# A helical minibinder against a DUF6593 domain

The target is a DUF6593 domain-containing protein from Agaricomycetes: MSSGNIVLRFQYPPSGSNSDIRTFRVYHVIGDSSDVAELYRFYHPLTGLSSGVTTFQRRNLTTNVWDSAGQIDWTSNSNATVTFGIDDVNIRDLRRAKKSSSKSRRFKAGGSEYKWKIAENNIDLFCVDSRGRTVATWAQSELTLCVVPSAEAILDHLVVTCLLHLWIRQLGRW

The starting design is a 76-residue minibinder: GPETPEEAYRRALREYREAFQRAKREAERERRAAGEDPDDDGSDTYRANQDPEVQAAWVRFFQANLALIQWRQQQQ

Here is the predicted structure of the unmutated complex.
């Protein structure tokens, strides 16, 4: 499927049961907005503590089996270790910045470095590769992550780092 | 009548944009008054995002955005 972007809609629980944006589902929009396939499930237990573990699963589209894809082990509301399969990486290495005034947050995936940036409107986000080409965009008003086909190999990293940025932003920070 | 979810979203977005622009103008004035780099617009954005009013407005906007999307999903 090389002709179109991968459109991922983040879906949160109903507001009456919603408490934490680290619990959500990700739907791949295949055609019209009603033609969707659930691709990820994120779960964070409600304990009242700042520490805790967000687990995430990815659906294998060939077997329709849900695989454990990793976890985010929070030691505070802004510090965590992420596990992608068997590989651990601290959140500071998934959100690297040259200086605090930078609008860029860098991460490595698939042997390359990528940068998330706050868009000019100071609301949306976009991710660029090492050559400055956009590989993903986050549209806040639609809660939608759009990924170019060539970046499908790092999709887990894009979804997780997007979540991390959204989490830190809902704390009022970047 | 009571404010609709879409009206609440638009108000929160407007309030956020206004708070951010006010804080950005203040950051620019402070940078220029201190004799700092006149072309460092990125520093103005960073300082504006540290403003407590901007941070509070962002949180309200984020929550209004989420509420609107959840409300629309319930209408289907």
């Amino acid at each position: 499927m090389s002709s179109g972007n991968i459109v991922l809609r983040f879906q949160y629980p109903p507001s009456g049961s919603n408490s934490d944006i680290r619990t959500f589902r990700v739907y791949h929009v295949i055609g019209d907005s009603s033609d969707v396939a659930e691709l990820y499930r994120f779960y964070h237990p409600l304990t009242g503590l700042s520490s805790g573990v967000t687990t995430f699963q990815r659906r294998n589209l060939t077997t329709n089996v849900w695989d454990s894809a990793g976890q985010i082990d929070w030691t505070s509301n802004s510090n965590a270790t992420v596990t992608f399969g068997i590989d651990d990486v601290n959140i500071r290495d998934l959100r690297r910045a040259k200086k605090s005034s930078s609008k860029s947050r860098r991460f490595k995936a698939g042997g390359s470095e990528y940068k998330w940036k706050i868009a000019e409107n100071n609301i949306d986000l976009f991710c660029v590769d090492s050559r400055g080409r956009t590989v993903a965009t986050w549209a806040q008003s639609e809660l939608t992550l759009c990924v170019v086909p060539s970046a499908e190999a790092i999709l887990d990293h894009l979804v997780v780092t997007c979540l991390l940025h959204l989490w830190i932003r809902q704390l009022g920070r970047w | 009548g009571p404010e609709t979810p879409e009206e609440a979203y638009r108000r929160a977005l407007r309030e956020y944009r206004e708070a951010f622009q006010r804080a950005k103008r203040e950051a620019e004035r402070e940078r220029r008054a201190a004799g700092e780099d006149p072309d460092d617009d990125g520093s103005d954005t960073y300082r504006a995002n540290q403003d407590p009013e901007v941070q509070a407005a962002w949180v309200r906007f984020f929550q209004a955005n989420l509420a609107l999307i959840q409300w629309r999903q319930q209408q289907q």

The binder's helix 3 runs from the target's R169–G172 stretch, past Q140 and L143, to the Y12–S15 loop. Helices 1 and 2 meet the target's N122–I123 loop, and helix 2 also reaches its S100 and S101. All structures and binding effects here are computed, and none has been tested experimentally. Each mutant is built on, and compared with, the best design so far, called the incumbent. Swaps always refer to binder residues.

## The N122 loop and the helix 3 face

F20M, W58Y and V59A together are predicted to impair binding severely. In the starting binder, F20 rests on the target's N122, W58 lies against its I123 and R169 and hydrogen-bonds to the R169 backbone, and V59 skims its Q170 and G172. The mutant cannot be placed reliably on the target. Losing the broad indole is a plausible cause, but the swaps cannot be separated.

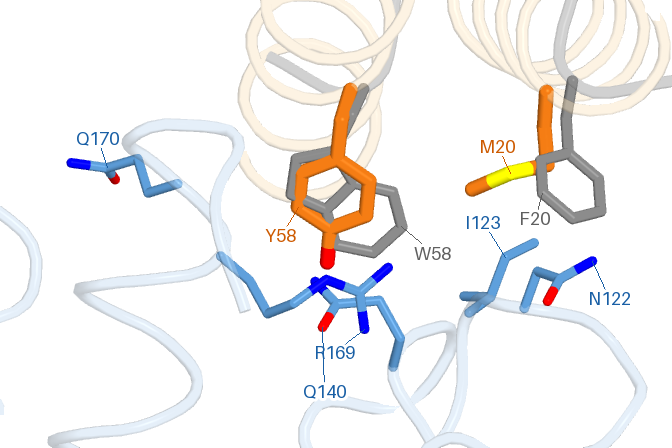
W58Y and F20M near the target's N122, I123, R169 and Q170, with old side chains gray, new ones orange and target residues blue. Only one of the repeated predictions is pictured each time, with dashes for its possible hydrogen bonds; the description keeps to bonds found in a majority of the models.

The mutant with Y16F, Y46E and L66W is predicted to bind far worse. Again no dependable complex emerges. On helix 1, Y16F removes the hydroxyl that bonds to the target's N122; on helix 2, Y46E replaces a ring lying on the target's S100 and S101 with a charge. On helix 3, L66W adds bulk against the target's Y12. Any of these could contribute.

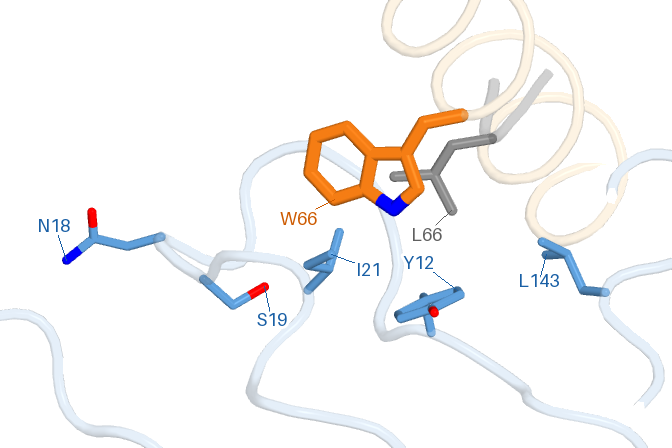
L66W beside the target's Y12, I21 and L143.

With N49A and Q73V, predicted affinity falls. Alanine cannot make the hydrogen bond from helix 2's N49 to the target's N122. The binder's Y16 also loses its bond to that side chain, and its Y46 leaves the target's S100. Position 73 only brushes the target's Q11 in either form, so the disturbed polar network is the likelier explanation.

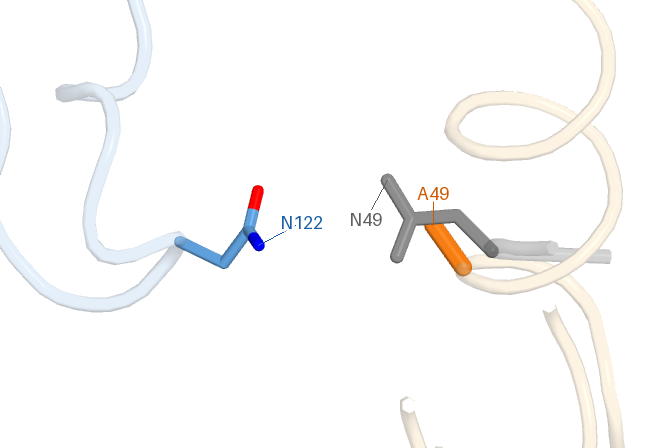
N49A next to the target's N122.

Q74Y alone is predicted to improve binding. Near the end of helix 3, the glutamine grazes the target's P14, while the tyrosine has no lasting contact, so the contacts do not explain the gain. This mutant becomes the incumbent.

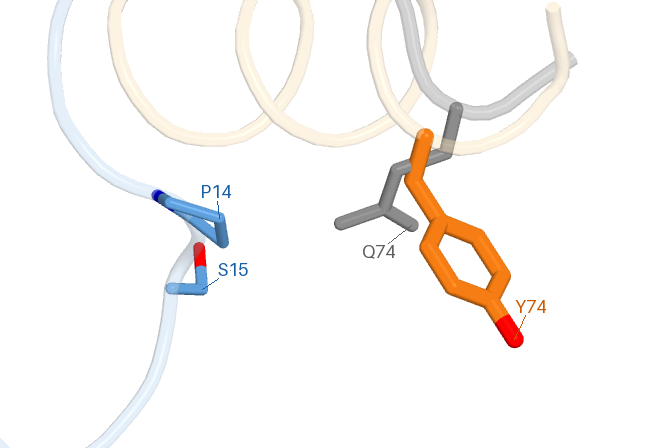
Q74Y near the target's P14 and S15.

Predicted affinity is much lower with W58H, Q63W and N65T, all on helix 3. H58 still engages the target's R169 but no longer covers its I123, and T65 touches the target's Q140 without the asparagine's hydrogen bond. W63 turns an idle position into one that meets the target's S19, I21 and Q170. Its new contacts apparently cannot make up for the losses at the center.

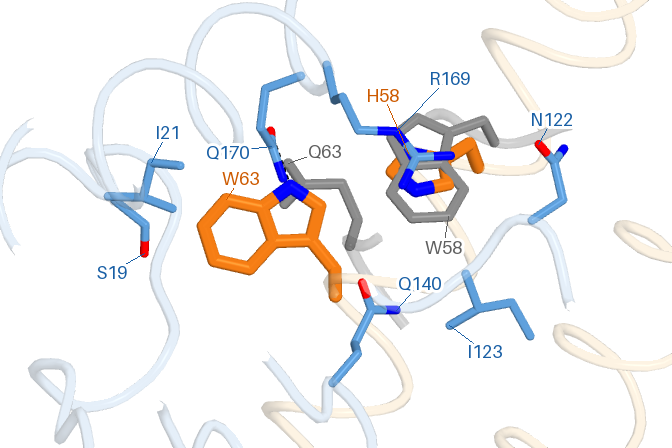
W58H and Q63W among the target's S19, I21, I123, R169 and Q170.

## Helix 1 and the N122–I123 loop

Y9S, Y16A and N49F give a mutant that is far inferior by the score. S9 gives up a faint contact with the target's S141, and A16 loses both the hydrogen bonds to its N122 and the packing on its I123. F49 lies against the target's I118 and N122 but has no polar group to offer. The binder shifts position, perhaps because the residues that held the loop are gone.

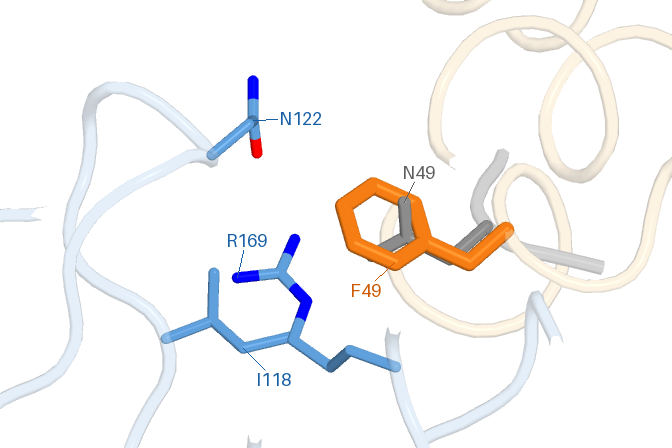
N49F with the target's I118, N122 and R169.

Pairing Y16F with V59A is predicted to impair binding sharply. F16 keeps the ring yet only grazes the target's N122 and I123, and A59 loses light contact with the target's Q170–G172 stretch. The hydroxyl probably both supplies hydrogen bonds and seats the ring, although V59A prevents a clean attribution.

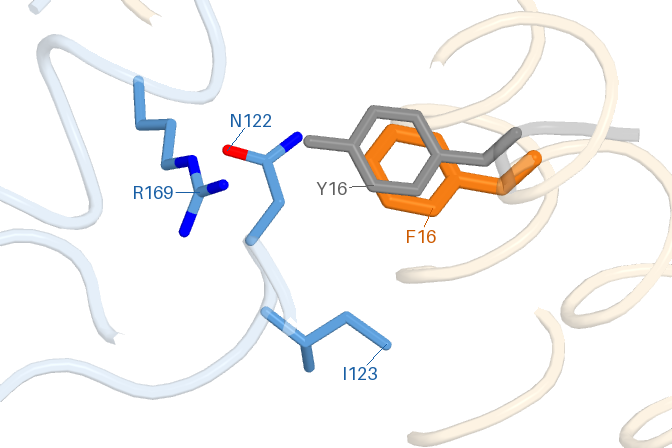
Y16F facing the target's N122, I123 and R169.

L13W by itself lowers predicted affinity steeply. The leucine on helix 1 just reaches the target's I123, whereas the tryptophan presses against it. More contact is no advantage here; the large ring may crowd the loop or the binder's own helices.

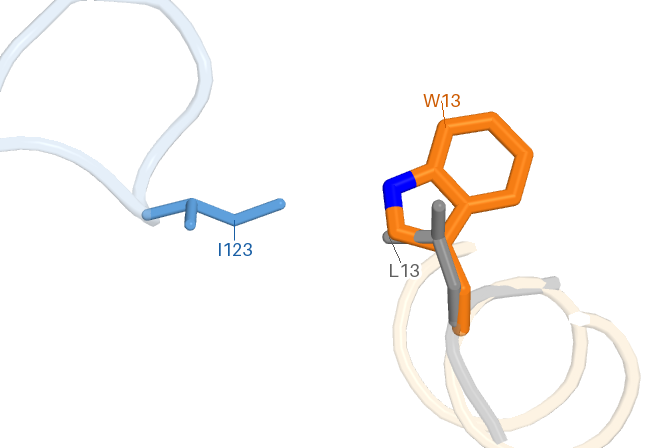
L13W beside the target's I123.

## Helix 3 from Q170 to the Y12 loop

The combination of L13M, V59A and F62T is predicted to bind much worse. M13 skims the target's I123 as leucine does, and A59 again lacks steady contact. The largest change is at binder position 62, where phenylalanine packs against the target's I21, L166 and Q170, but threonine only brushes its Q140. The binder moves, as might be expected if a small polar residue leaves this largely hydrophobic patch unfilled.

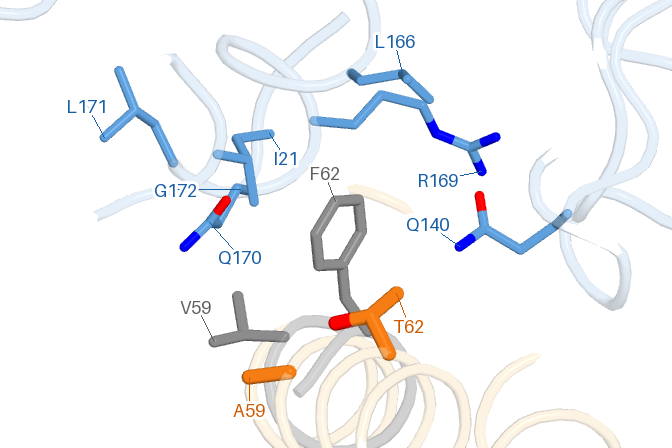
F62T and V59A near the target's I21, Q140, L166 and Q170.

F20N with Q70L is inferior by the score. N20 stays against the target's N122 and adds a hydrogen bond to it. L70 leans on the target's Y12 but cannot make the glutamine's bond to the P13 backbone. Either the lost ring at 20 or the change at 70 could be responsible.

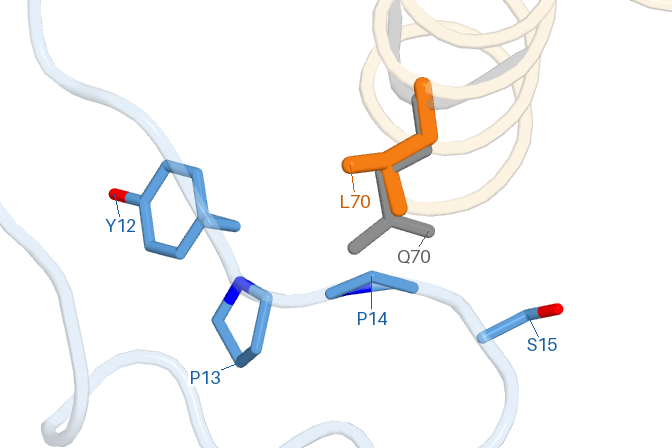
Q70L along the target's Y12, P13, P14 and S15.

Predicted affinity rises with Q55S and L66I. At the start of helix 3, S55 gives up the glutamine's hydrogen bond to the target's G172 backbone, while I66 keeps the leucine's contact with the target's Y12. Elsewhere, the binder's W58 and V59 now pack against the target's Q170, and its Y16 bonds to the target's R169, although W58 loses its backbone bond there. A shorter residue at 55 may let the helix settle differently, but neither swap is tested alone. Both join Q74Y in the incumbent.

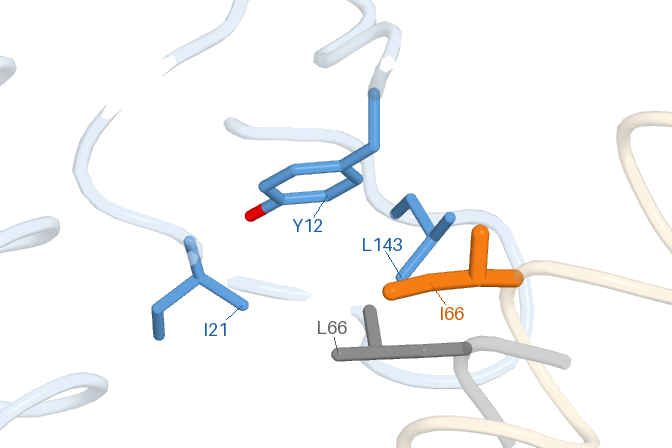
L66I with the target's Y12, I21 and L143.

## The S100–K103 loop and the interface rim

G42E with V59A leaves predicted affinity about level. In the binder loop before helix 2, glycine scarcely reaches the target, whereas E42 lies on the target's S102 and K103 and bonds to the K103 backbone. A59 loses the valine's packing on the target's Q170. The effects may be small or may cancel, but V59A alone seems unlikely to account for the earlier large drops. Neither swap is kept.

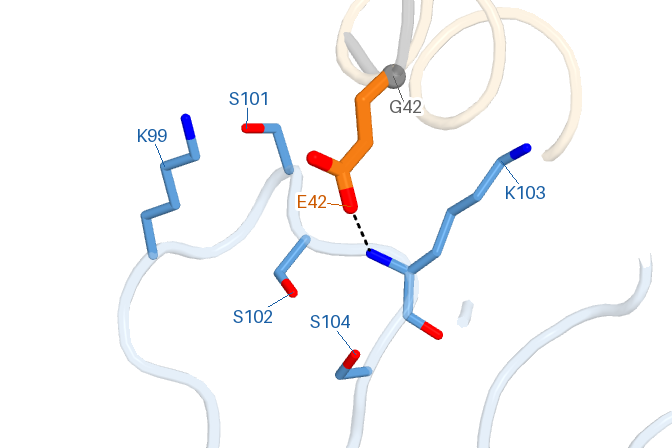
G42E beside the target's S101, S102 and K103.

S43H, Q70Y and Q73N make little difference by the score. H43 on helix 2 remains marginal to the target's S101. Y70 trades hydrogen bonds to the backbone of the target's Y12 and P13 for contact with its P14, and N73 loses the bond to its Q11. A salt bridge appears between the binder's D41 and the target's K103. These rim hydrogen bonds appear replaceable, and the incumbent stands.

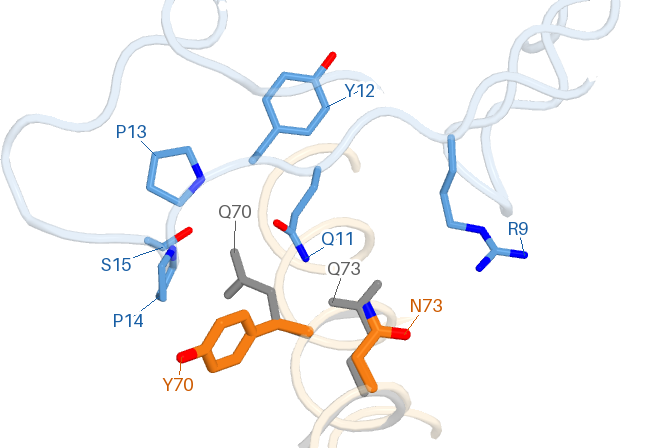
Q70Y and Q73N near the target's Q11, Y12, P13 and P14.

The F20Y and Q63K mutant is predicted to bind about as well as the incumbent, which stays. Y20 preserves an aromatic face on the target's N122, and K63 loses only a glancing contact with the target's S19. The main packing is intact, which fits the outcome.

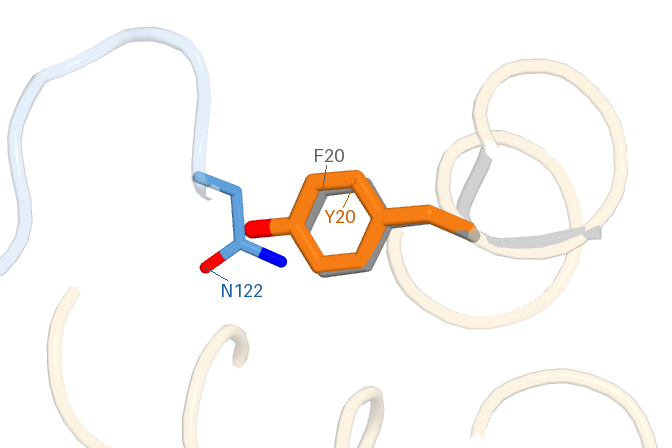
F20Y against the target's N122.

Predicted affinity holds roughly steady with R17Q and Y46D, and neither is adopted. Position 17 on helix 1 only grazes the target's I123 either way. D46 abandons the tyrosine's packing on the target's S100 and S101 and just reaches its K103, suggesting that the ring is dispensable.

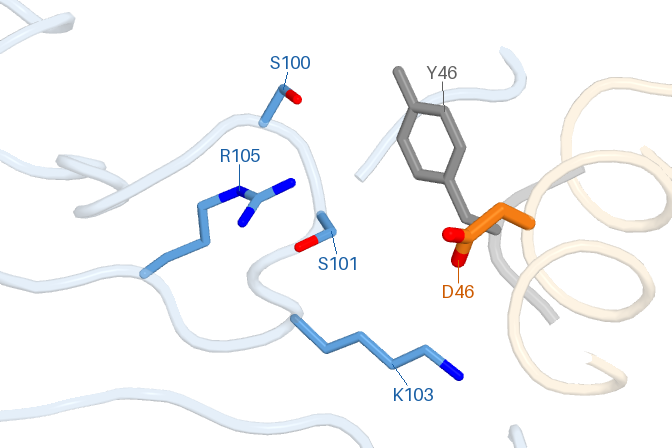
Y46D near the target's S100, S101, K103 and R105.

## The Q140 patch and the binder's middle segment

N49A, V59A and N65H are predicted to impair binding greatly. H65 contacts the target's Q140, S141 and L143 and keeps hydrogen bonding to Q140, though it loses the bond to the S141 backbone. A59 loosens its contact with the target's Q170. As in the earlier N49A mutant, the binder's positions 49 and 16 both lose their bonds to the target's N122 side chain. That repetition implicates the network, without clearing the bulkier histidine.

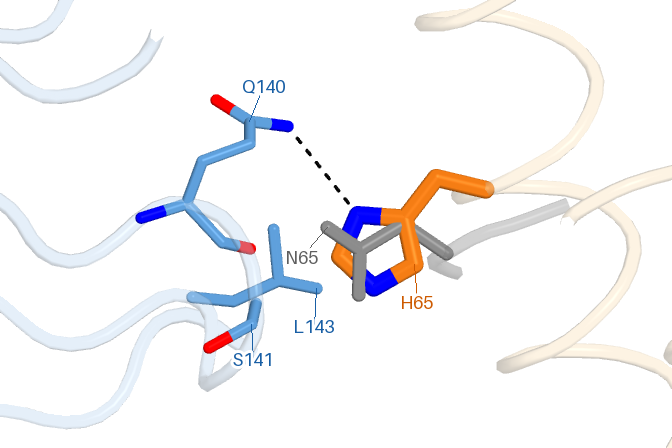
N65H with the target's Q140, S141 and L143.

R10Q has no clear effect on predicted binding. Neither side chain at this helix 1 position makes lasting contact with the target, and the incumbent is retained.

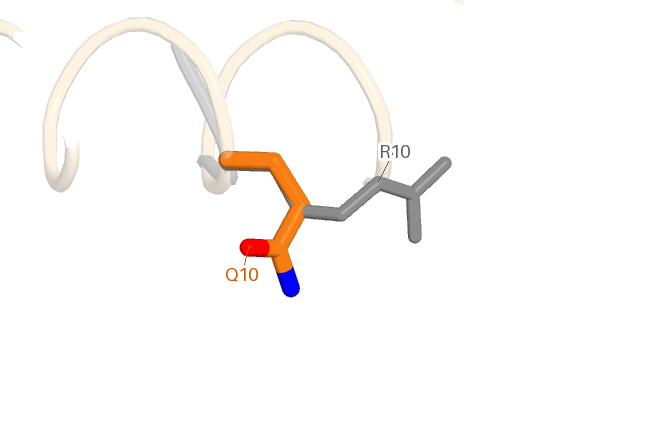
R10Q, with no target residue close enough to be drawn.

D40E, Y46V and S55T produce a mutant that is superior by the score. Loop position 40 stays clear of the target. V46 exchanges contact with the target's S100 for its K103 and W174 while keeping S101. The extra methyl of T55 brings packing on the target's L171 and G172, where serine hardly reaches. Compact, branched side chains seem to suit both spots, though the credit cannot be divided. All three swaps are kept.

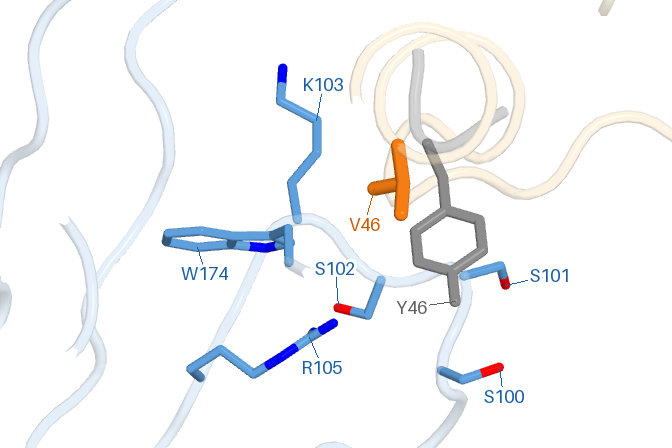
Y46V among the target's S100, S101, K103 and W174.

## The resulting complex

The best design carries D40E, Y46V, Q55T, L66I and Q74Y. It is predicted to bind far better than the start, with a confidently modeled interface: GPETPEEAYRRALREYREAFQRAKREAERERRAAGEDPDEDGSDTVRANQDPEVTAAWVRFFQANIALIQWRQYQQ

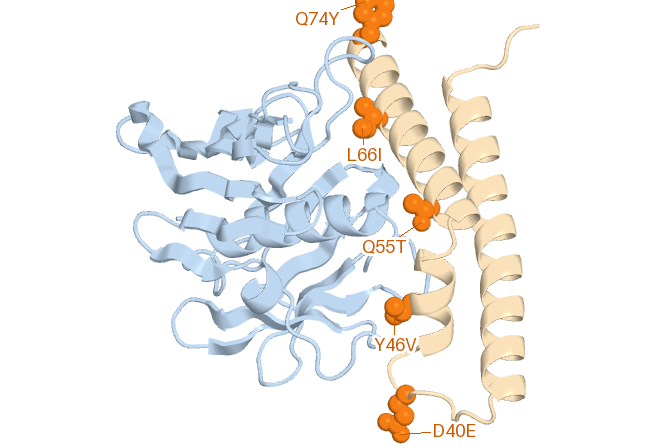
The final complex, with the target pale blue, the binder pale orange and side chains that differ from the start as orange spheres.

## What this target wants

The predictions favor polar partners for the target's N122: tyrosine at binder position 16, which also reaches the target's I123 and R169, and asparagine at 49, with an aromatic ring at 20 alongside. On helix 3, they favor broad aromatics, with W58 and F61 over the target's I123 and Q140, and F62 on its Y12, I21 and L166. The binder's N65 bonds to the target's Q140 and S141, while aliphatic I66 and I69 cover the target's Y12 and L143. Most of this evidence comes from combined swaps, and the binder's F61 and I69 are never varied.

At the edges, the predictions favor compact V46 and T55, as part of a group, and Y74 for reasons the contacts leave open. Binder positions 10, 17, 42, 43 and 70 accept some changes with little predicted effect. The models argue against tryptophan at 13, removing the polar groups at 16 or 49, and shrinking the rings at 58 or 62. Extra contacts elsewhere do not rescue the mutants that disturb this core.